# Ribonuclease P Protein Component: Fitting a Minibinder to a Helical Surface

## The surface and the parent sequence

The binder covers a mostly helical surface near the C-terminal end of its target, the ribonuclease P protein component from an unclassified member of the Armatimonadota. Nonpolar side chains, a histidine and charged residues of both signs share this surface, and a few loop residues lie at its edge. The target sequence shown may be one domain of the protein. In bacteria, this protein assists the RNA subunit of ribonuclease P in maturing transfer RNA.

Every structure and every outcome described here comes from computation, not from an experiment.

Target sequence: MKGPSKRRFDEIYNQGRRFRGDFLTLIVTPGQGLVGIATSKKLGAKPQRNRQKRRIRAMISTQMQPTTQDWVLVVGMKCLRTEYATLRIELTHLIGEANSWVGGSASS

Starting binder sequence: DNPYELIERFLRRLDREFRRGEISPEQFGREALAALRFLLRRRRRNPGSARSPAIERAIRAAVRLLRMLSRLGYSGFFREAEREVRRADQ

The starting binder, a 90-residue minibinder, uses its first two helices. On helix 1, P3, Y4, L6, I7 and F10 lie against the target's R88, I89, T92, H93, I95, G96 and E97. On helix 2, A34, A35 and F38 pack against the target's A85, I89 and H93. Charged pairs surround them: binder E31 with target R88, binder R42 with target E97, and binder R41 and R45 with target D22. The backbone of binder D1 hydrogen-bonds to target S100.

Each mutant below is compared with the parent sequence, meaning the best design so far.

## E31→H

Problem: Binder E31, on helix 2, packs on target A85 and forms a salt bridge with target R88. Would one anticipate the E31→H mutant to bind the target less well than the parent sequence?

Solution: No; far better binding is predicted, and the substitution is carried forward. H31 packs on both A85 and R88 and hydrogen-bonds to R88. The salt bridge is gone, so the gain may come from the flat aromatic ring resting against the arginine.

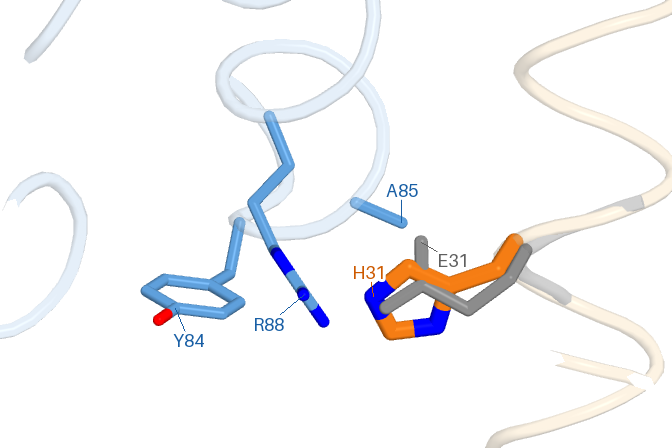
E31→H with target residues Y84, A85 and R88; the old side chain is gray, the new one orange and the target's residues blue. In every panel, a dashed line is a polar contact in that particular model; a bond that most other predictions lack is treated as absent in the text.

## Y4→N

Problem: Binder Y4, on helix 1, packs its ring on target H93. Can you tell me whether Y4→N improves or worsens binding to the target?

Solution: It is predicted to worsen binding by a large margin, so Y4 stays. N4 only grazes H93. A small polar side chain probably cannot replace the contact made by a broad aromatic ring.

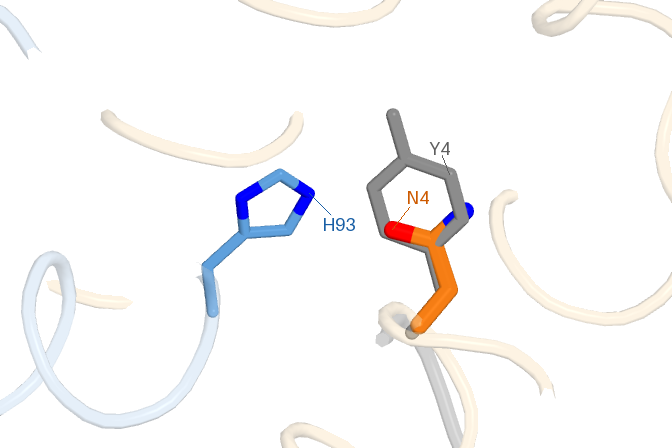
Y4→N beside target residue H93.

## P3→I

Problem: Binder P3, at the start of helix 1, packs on target H93, G96 and E97. Evaluate how P3→I affects this binder compared with the parent sequence.

Solution: It probably underperforms the parent sequence by far, and P3 is kept. The model no longer settles on a reliable docked arrangement, so there are no new contacts to interpret. Isoleucine is also nonpolar, so loss of greasy character does not explain the result.

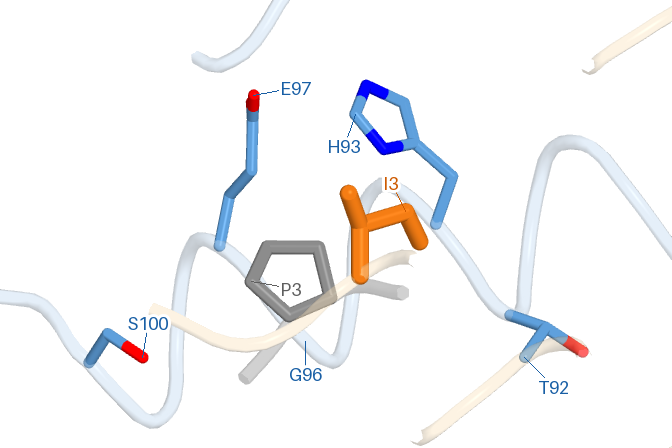
P3→I with target residues T92, H93, G96, E97 and S100.

## I7→R

Problem: Binder I7, on helix 1, packs on target H93 in the current parent sequence. Would one anticipate the I7→R mutant to bind the target less well than the parent sequence?

Solution: Yes, the predicted binding is far weaker, and I7 remains. The prediction yields no docked position that can be trusted. A likely reason is that a long, charged side chain suits this nonpolar position poorly.

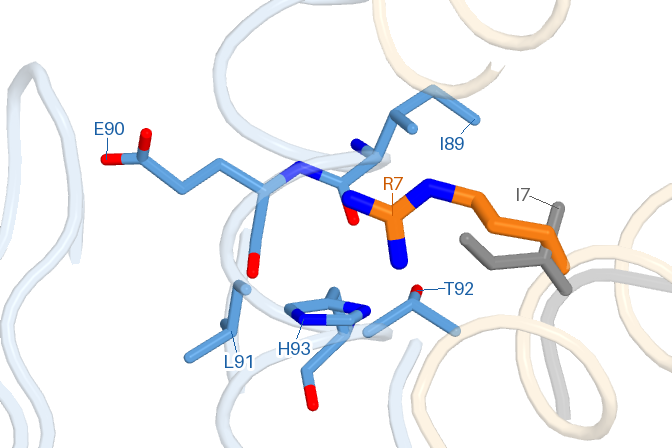
I7→R, laid onto the earlier design's pose, with target residues I89, E90, L91, T92 and H93.

## P3→H

Problem: Binder P3 still packs on target H93, G96 and E97. Can you tell me whether P3→H improves or worsens binding to the target?

Solution: It is predicted to worsen binding greatly, so P3 stays again. H3 packs on the same three target residues, so the contacts do not explain the drop.

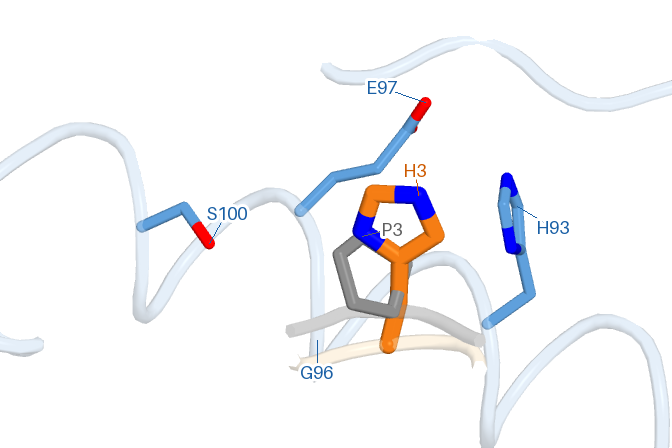
P3→H with target residues H93, G96, E97 and S100.

## F10→D

Problem: Binder F10, on helix 1, packs on target R88 and I89. Evaluate how F10→D affects this binder compared with the parent sequence.

Solution: It probably matches the parent sequence, which is left unchanged. D10 gives up the packing but forms a salt bridge with R88. Elsewhere, binder I7 now packs on target T92 and binder R13 hydrogen-bonds to the backbone of target T62, while H31 loses its hydrogen bond to R88. The new charge pairing may roughly offset the lost packing.

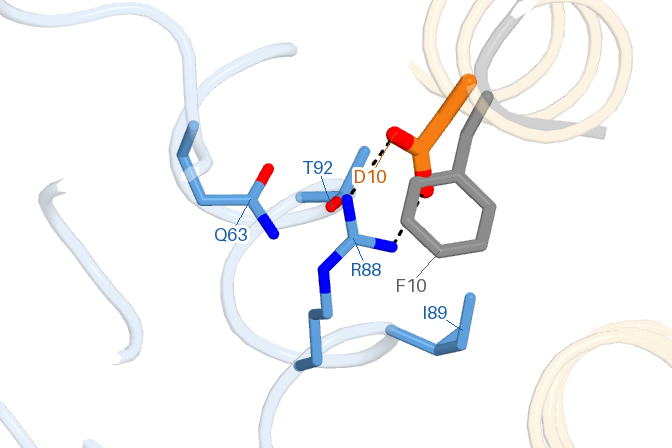
F10→D with target residues Q63, R88, I89 and T92.

## R42→H

Problem: Binder R42, on helix 2, packs on target H93 and forms a salt bridge with target E97. Would one anticipate the R42→H mutant to bind the target less well than the parent sequence?

Solution: No; better binding is predicted, and H42 joins H31 in the parent sequence. Yet H42 makes only slight contact with H93, and the salt bridge disappears. The listed contacts do not account for this gain.

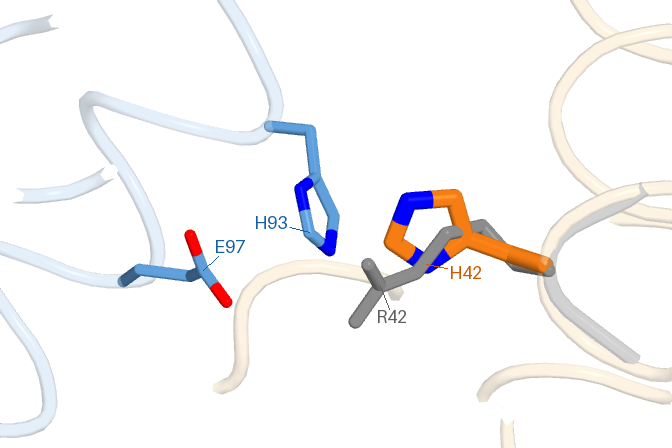
R42→H with target residues H93 and E97.

## D1→M

Problem: Binder D1, in the loop before helix 1, uses its backbone to hydrogen-bond to target S100. Can you tell me whether D1→M improves or worsens binding to the target?

Solution: Neither; the predicted effect is neutral, and D1 is retained. The backbone of M1 makes the same hydrogen bond. Because that bond does not involve the side chain, the exchange probably costs little.

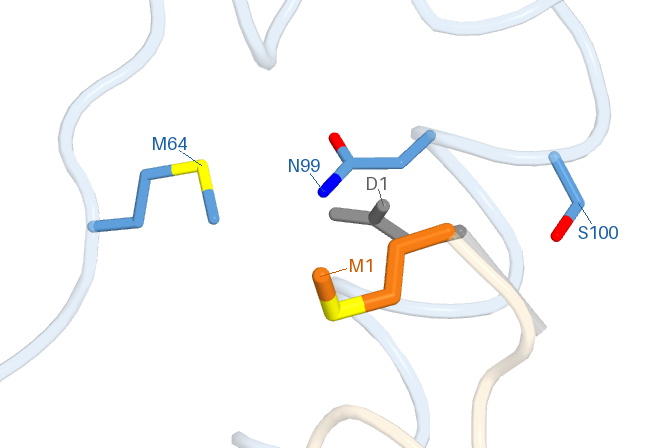
D1→M with target residues M64, N99 and S100.

## F38→P

Problem: Binder F38, on helix 2, packs on target I89, E90 and H93. Evaluate how F38→P affects this binder compared with the parent sequence.

Solution: It probably underperforms the parent sequence by a wide margin, so F38 stays. No dependable docked arrangement emerges. The loss of the aromatic ring is a plausible cause, though proline can also disturb a helix.

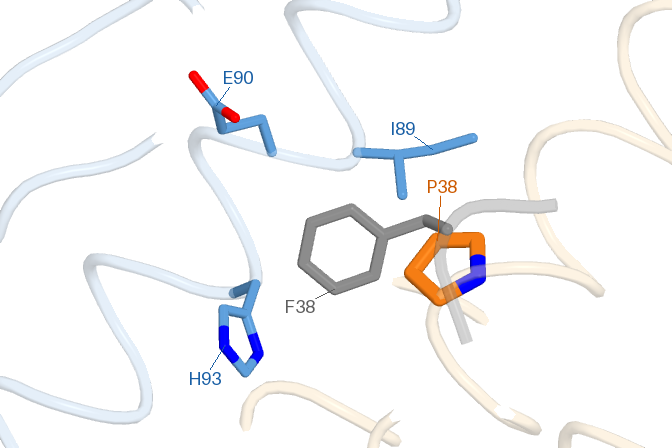
F38→P with target residues I89, E90 and H93.

## A61→E

Problem: Binder A61, on helix 4, has no lasting contact with the target. Would one anticipate the A61→E mutant to bind the target less well than the parent sequence?

Solution: No, comparable binding is predicted, and A61 is kept. E61 does not reach the target either, although binder H42 now packs on target H93. A position away from the interface probably has little direct influence on it.

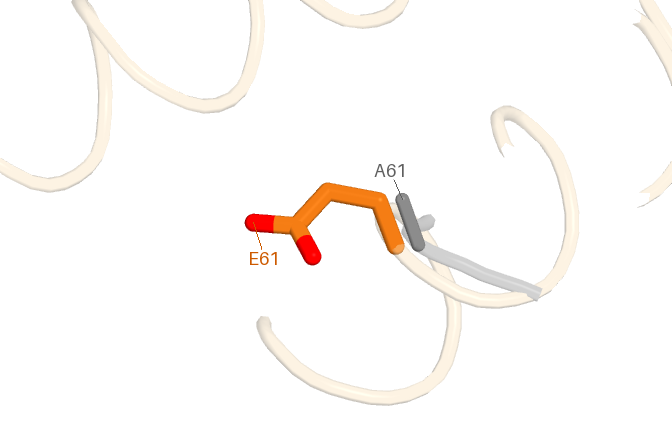
A61→E, with no target residue close enough to be drawn.

## F38→A

Problem: Binder F38 packs on target I89, E90 and H93. Can you tell me whether F38→A improves or worsens binding to the target?

Solution: It is predicted to worsen binding severely, and F38 stays in place. The model again finds no convincing way to dock the binder. Alanine is nonpolar but small and has no ring, so it probably leaves this position underfilled.

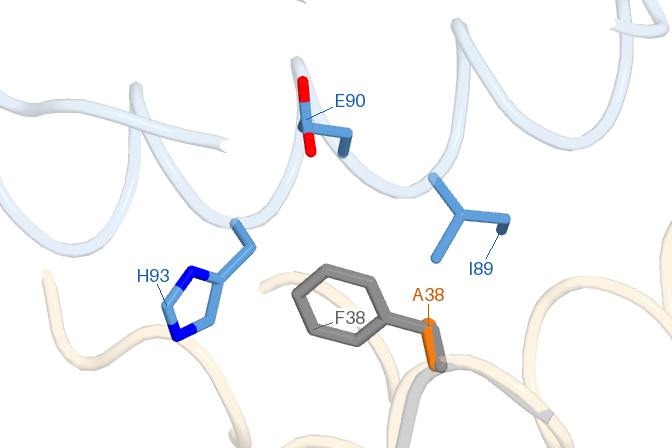
F38→A, laid onto the earlier design's pose, with target residues I89, E90 and H93.

## F38→Y

Problem: The same binder residue, F38, packs on target I89, E90 and H93. Evaluate how F38→Y affects this binder compared with the parent sequence.

Solution: It probably matches the parent sequence, which still carries F38. Y38 keeps all three packing contacts and adds a hydrogen bond to H93, while binder I7 now packs on target T92. Keeping an aromatic ring probably preserves the fit, but the added hydrogen bond brings no clear predicted gain.

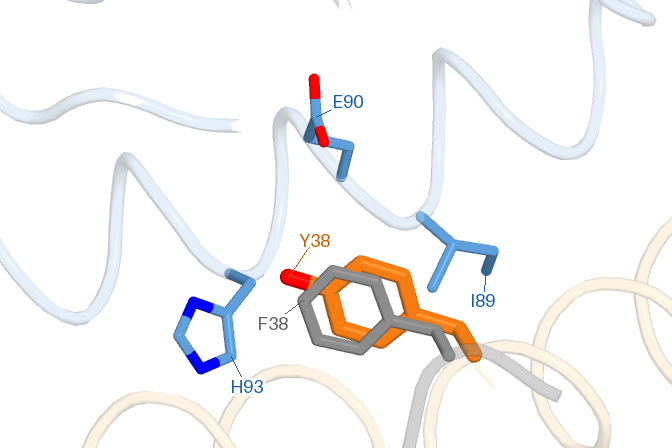
F38→Y with target residues I89, E90 and H93.

## R13→K

Problem: The side chain of binder R13, on helix 1, hydrogen-bonds to the backbone of target T62. Would one anticipate the R13→K mutant to bind the target less well than the parent sequence?

Solution: No, comparable binding is predicted, and R13 is retained. K13 scarcely meets T62, which suggests that the lost hydrogen bond matters little here. The positive charge is unchanged.

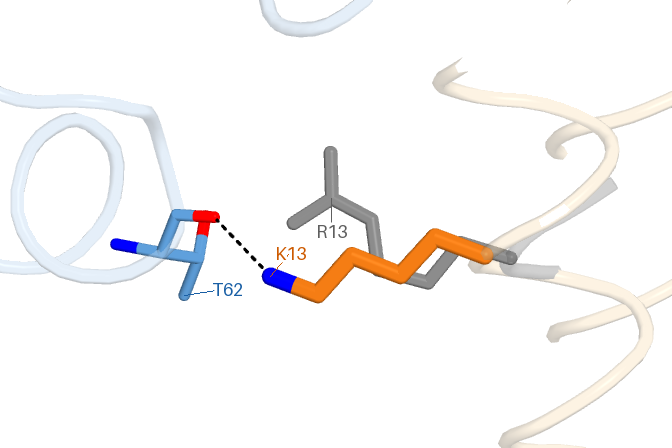
R13→K beside target residue T62.

## A35→S

Problem: Binder A35, on helix 2, packs on target I89. Can you tell me whether A35→S improves or worsens binding to the target?

Solution: It is predicted to worsen binding by a large margin, so A35 stays. The docked arrangement becomes unreliable. Serine is only slightly larger but is polar, which may suit a contact with isoleucine poorly.

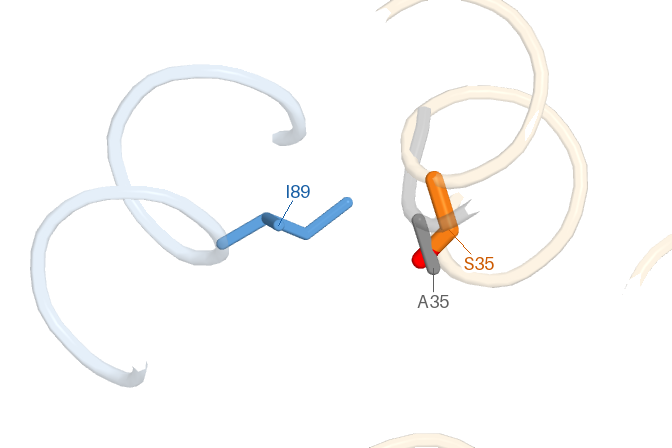
A35→S beside target residue I89.

## H31→Q

Problem: Binder H31, introduced earlier, packs on target A85 and R88 and hydrogen-bonds to R88. Evaluate how H31→Q affects this binder compared with the parent sequence.

Solution: It probably underperforms the parent sequence by far, and H31 remains. Q31 keeps the packing on A85 and the hydrogen bond, but not the packing on R88. Binder I7 gains packing on target I89, and H42 on target H93, without rescuing the prediction. The missing aromatic ring is the likeliest explanation.

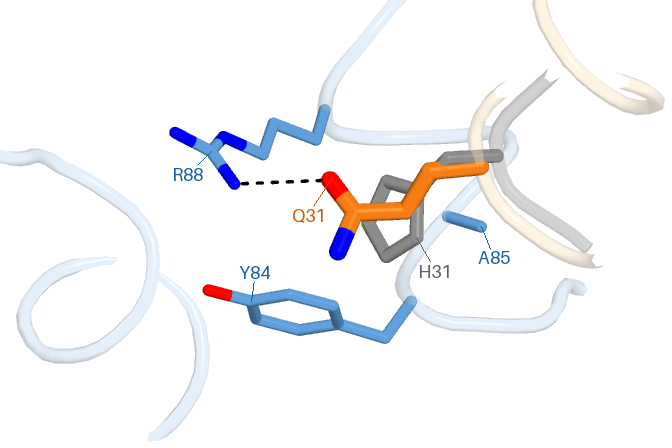
H31→Q with target residues Y84, A85 and R88.

## F38→H

Problem: Binder F38 packs on target I89, E90 and H93. Would one anticipate the F38→H mutant to bind the target less well than the parent sequence?

Solution: No; better binding is predicted, and H38 enters the parent sequence. It packs on I89 and H93 and hydrogen-bonds to H93, while binder H42 also packs on H93. Histidine combines a flat ring with polarity, which may suit a site containing both isoleucine and histidine.

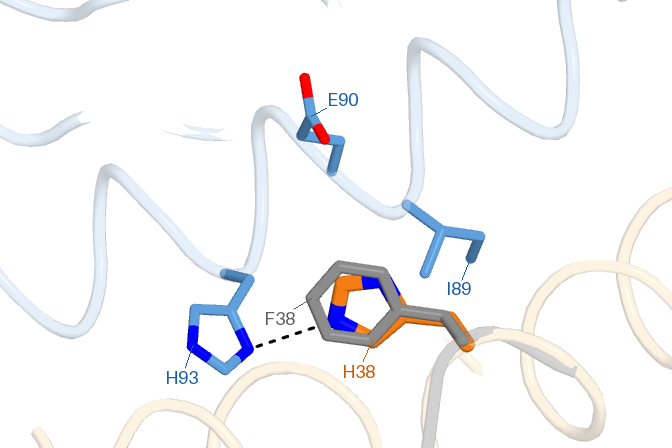
F38→H with target residues I89, E90 and H93.

## H38→R

Problem: Binder H38 now packs on target I89 and H93 and hydrogen-bonds to H93. Can you tell me whether H38→R improves or worsens binding to the target?

Solution: It is predicted to worsen binding greatly, so H38 is kept. The docked position can no longer be assigned with confidence. Arginine is polar but lacks an aromatic ring, and its long charged chain probably fits poorly beside I89.

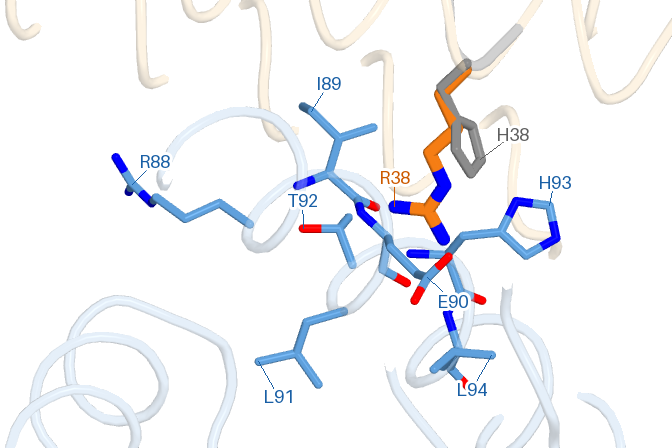
H38→R, laid onto the earlier design's pose, with target residues R88, I89, E90, L91, T92, H93 and L94.

## L6→I

Problem: Binder L6, on helix 1, packs on target M64, T92 and I95. Evaluate how L6→I affects this binder compared with the parent sequence.

Solution: It probably underperforms the parent sequence, and L6 stays. I6 packs on T92 and G96 but loses M64 and I95. The two side chains are equally large and nonpolar, so their different shapes may be what matters.

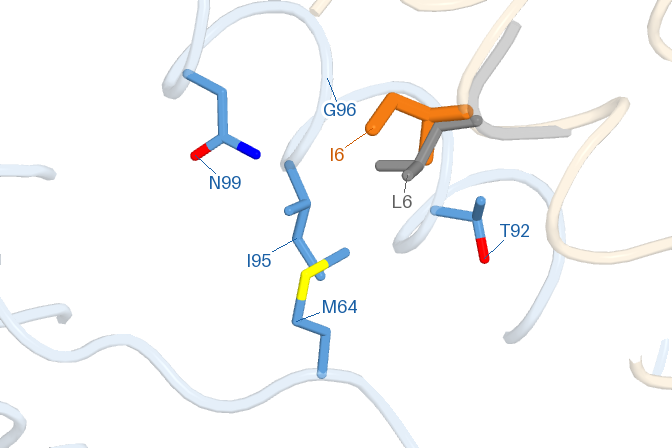
L6→I with target residues M64, T92, I95, G96 and N99.

## A34→S

Problem: Binder A34, on helix 2, packs on target A85. Would one anticipate the A34→S mutant to bind the target less well than the parent sequence?

Solution: Yes, the predicted binding is weaker, and A34 is retained. S34 still packs on A85, but contacts elsewhere disappear: D1 with target S100, Y4 with target H93, and L6 with target M64. The added polarity may be unwelcome, though the direct contact alone does not show why.

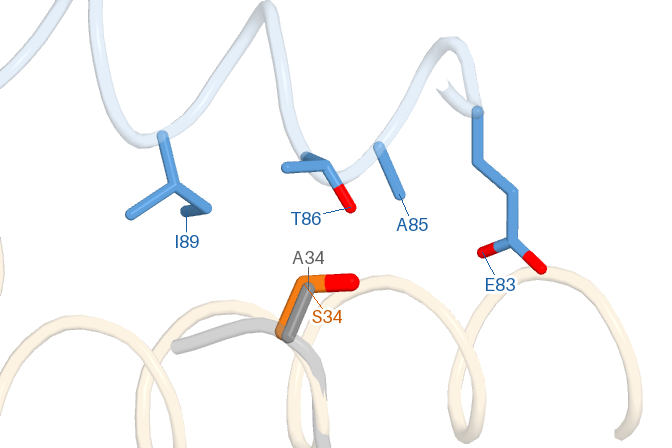
A34→S with target residues E83, A85, T86 and I89.

## The final design

The best design carries E31→H + R42→H + F38→H and is predicted to bind far better than the starting binder.

Final binder sequence: DNPYELIERFLRRLDREFRRGEISPEQFGRHALAALRHLLRHRRRNPGSARSPAIERAIRAAVRLLRMLSRLGYSGFFREAEREVRRADQ

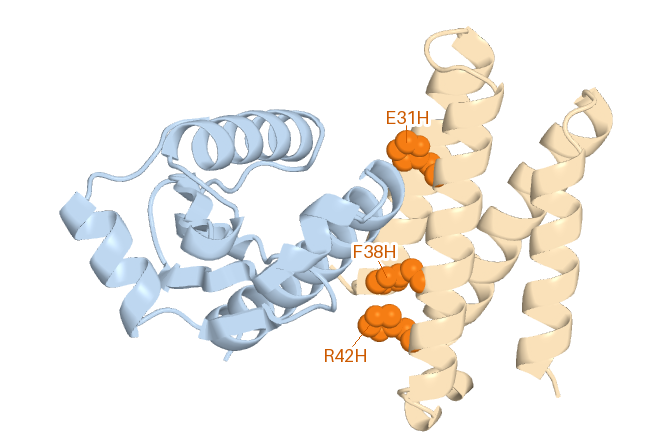
The whole final complex, with the target pale blue, the binder pale orange and the side chains that differ from the start shown as orange spheres.

## What this target wants from a binder

The predictions favor a closely fitted core from helices 1 and 2, facing the target's A85, R88, I89, T92, H93 and I95. On helix 1, they favor tyrosine at position 4, leucine at 6 and isoleucine at 7; the polar or charged replacements tried at 4 and 7 fare far worse. Proline at 3 is also preferred to isoleucine or histidine, for reasons the contacts leave open.

On helix 2, position 38 needs an aromatic ring: histidine is favored, phenylalanine and tyrosine are comparable to each other, and alanine, proline and arginine are best avoided. Position 31 favors histidine over glutamate or glutamine, beside target R88. Positions 34 and 35 favor alanine over serine. Histidine is also favored over arginine at 42, but its advantage remains unexplained.

Other positions are more forgiving. Phenylalanine and aspartate look equivalent at 10, and the changes tried at 1, 13 and 61 are neutral. The salt bridges from binder R41 and R45 to target D22 persist in the final model, but neither residue is varied, so their importance is unknown. Overall, the predictions favor protecting the aromatic and nonpolar contacts before adding charge or extra hydrogen bonds.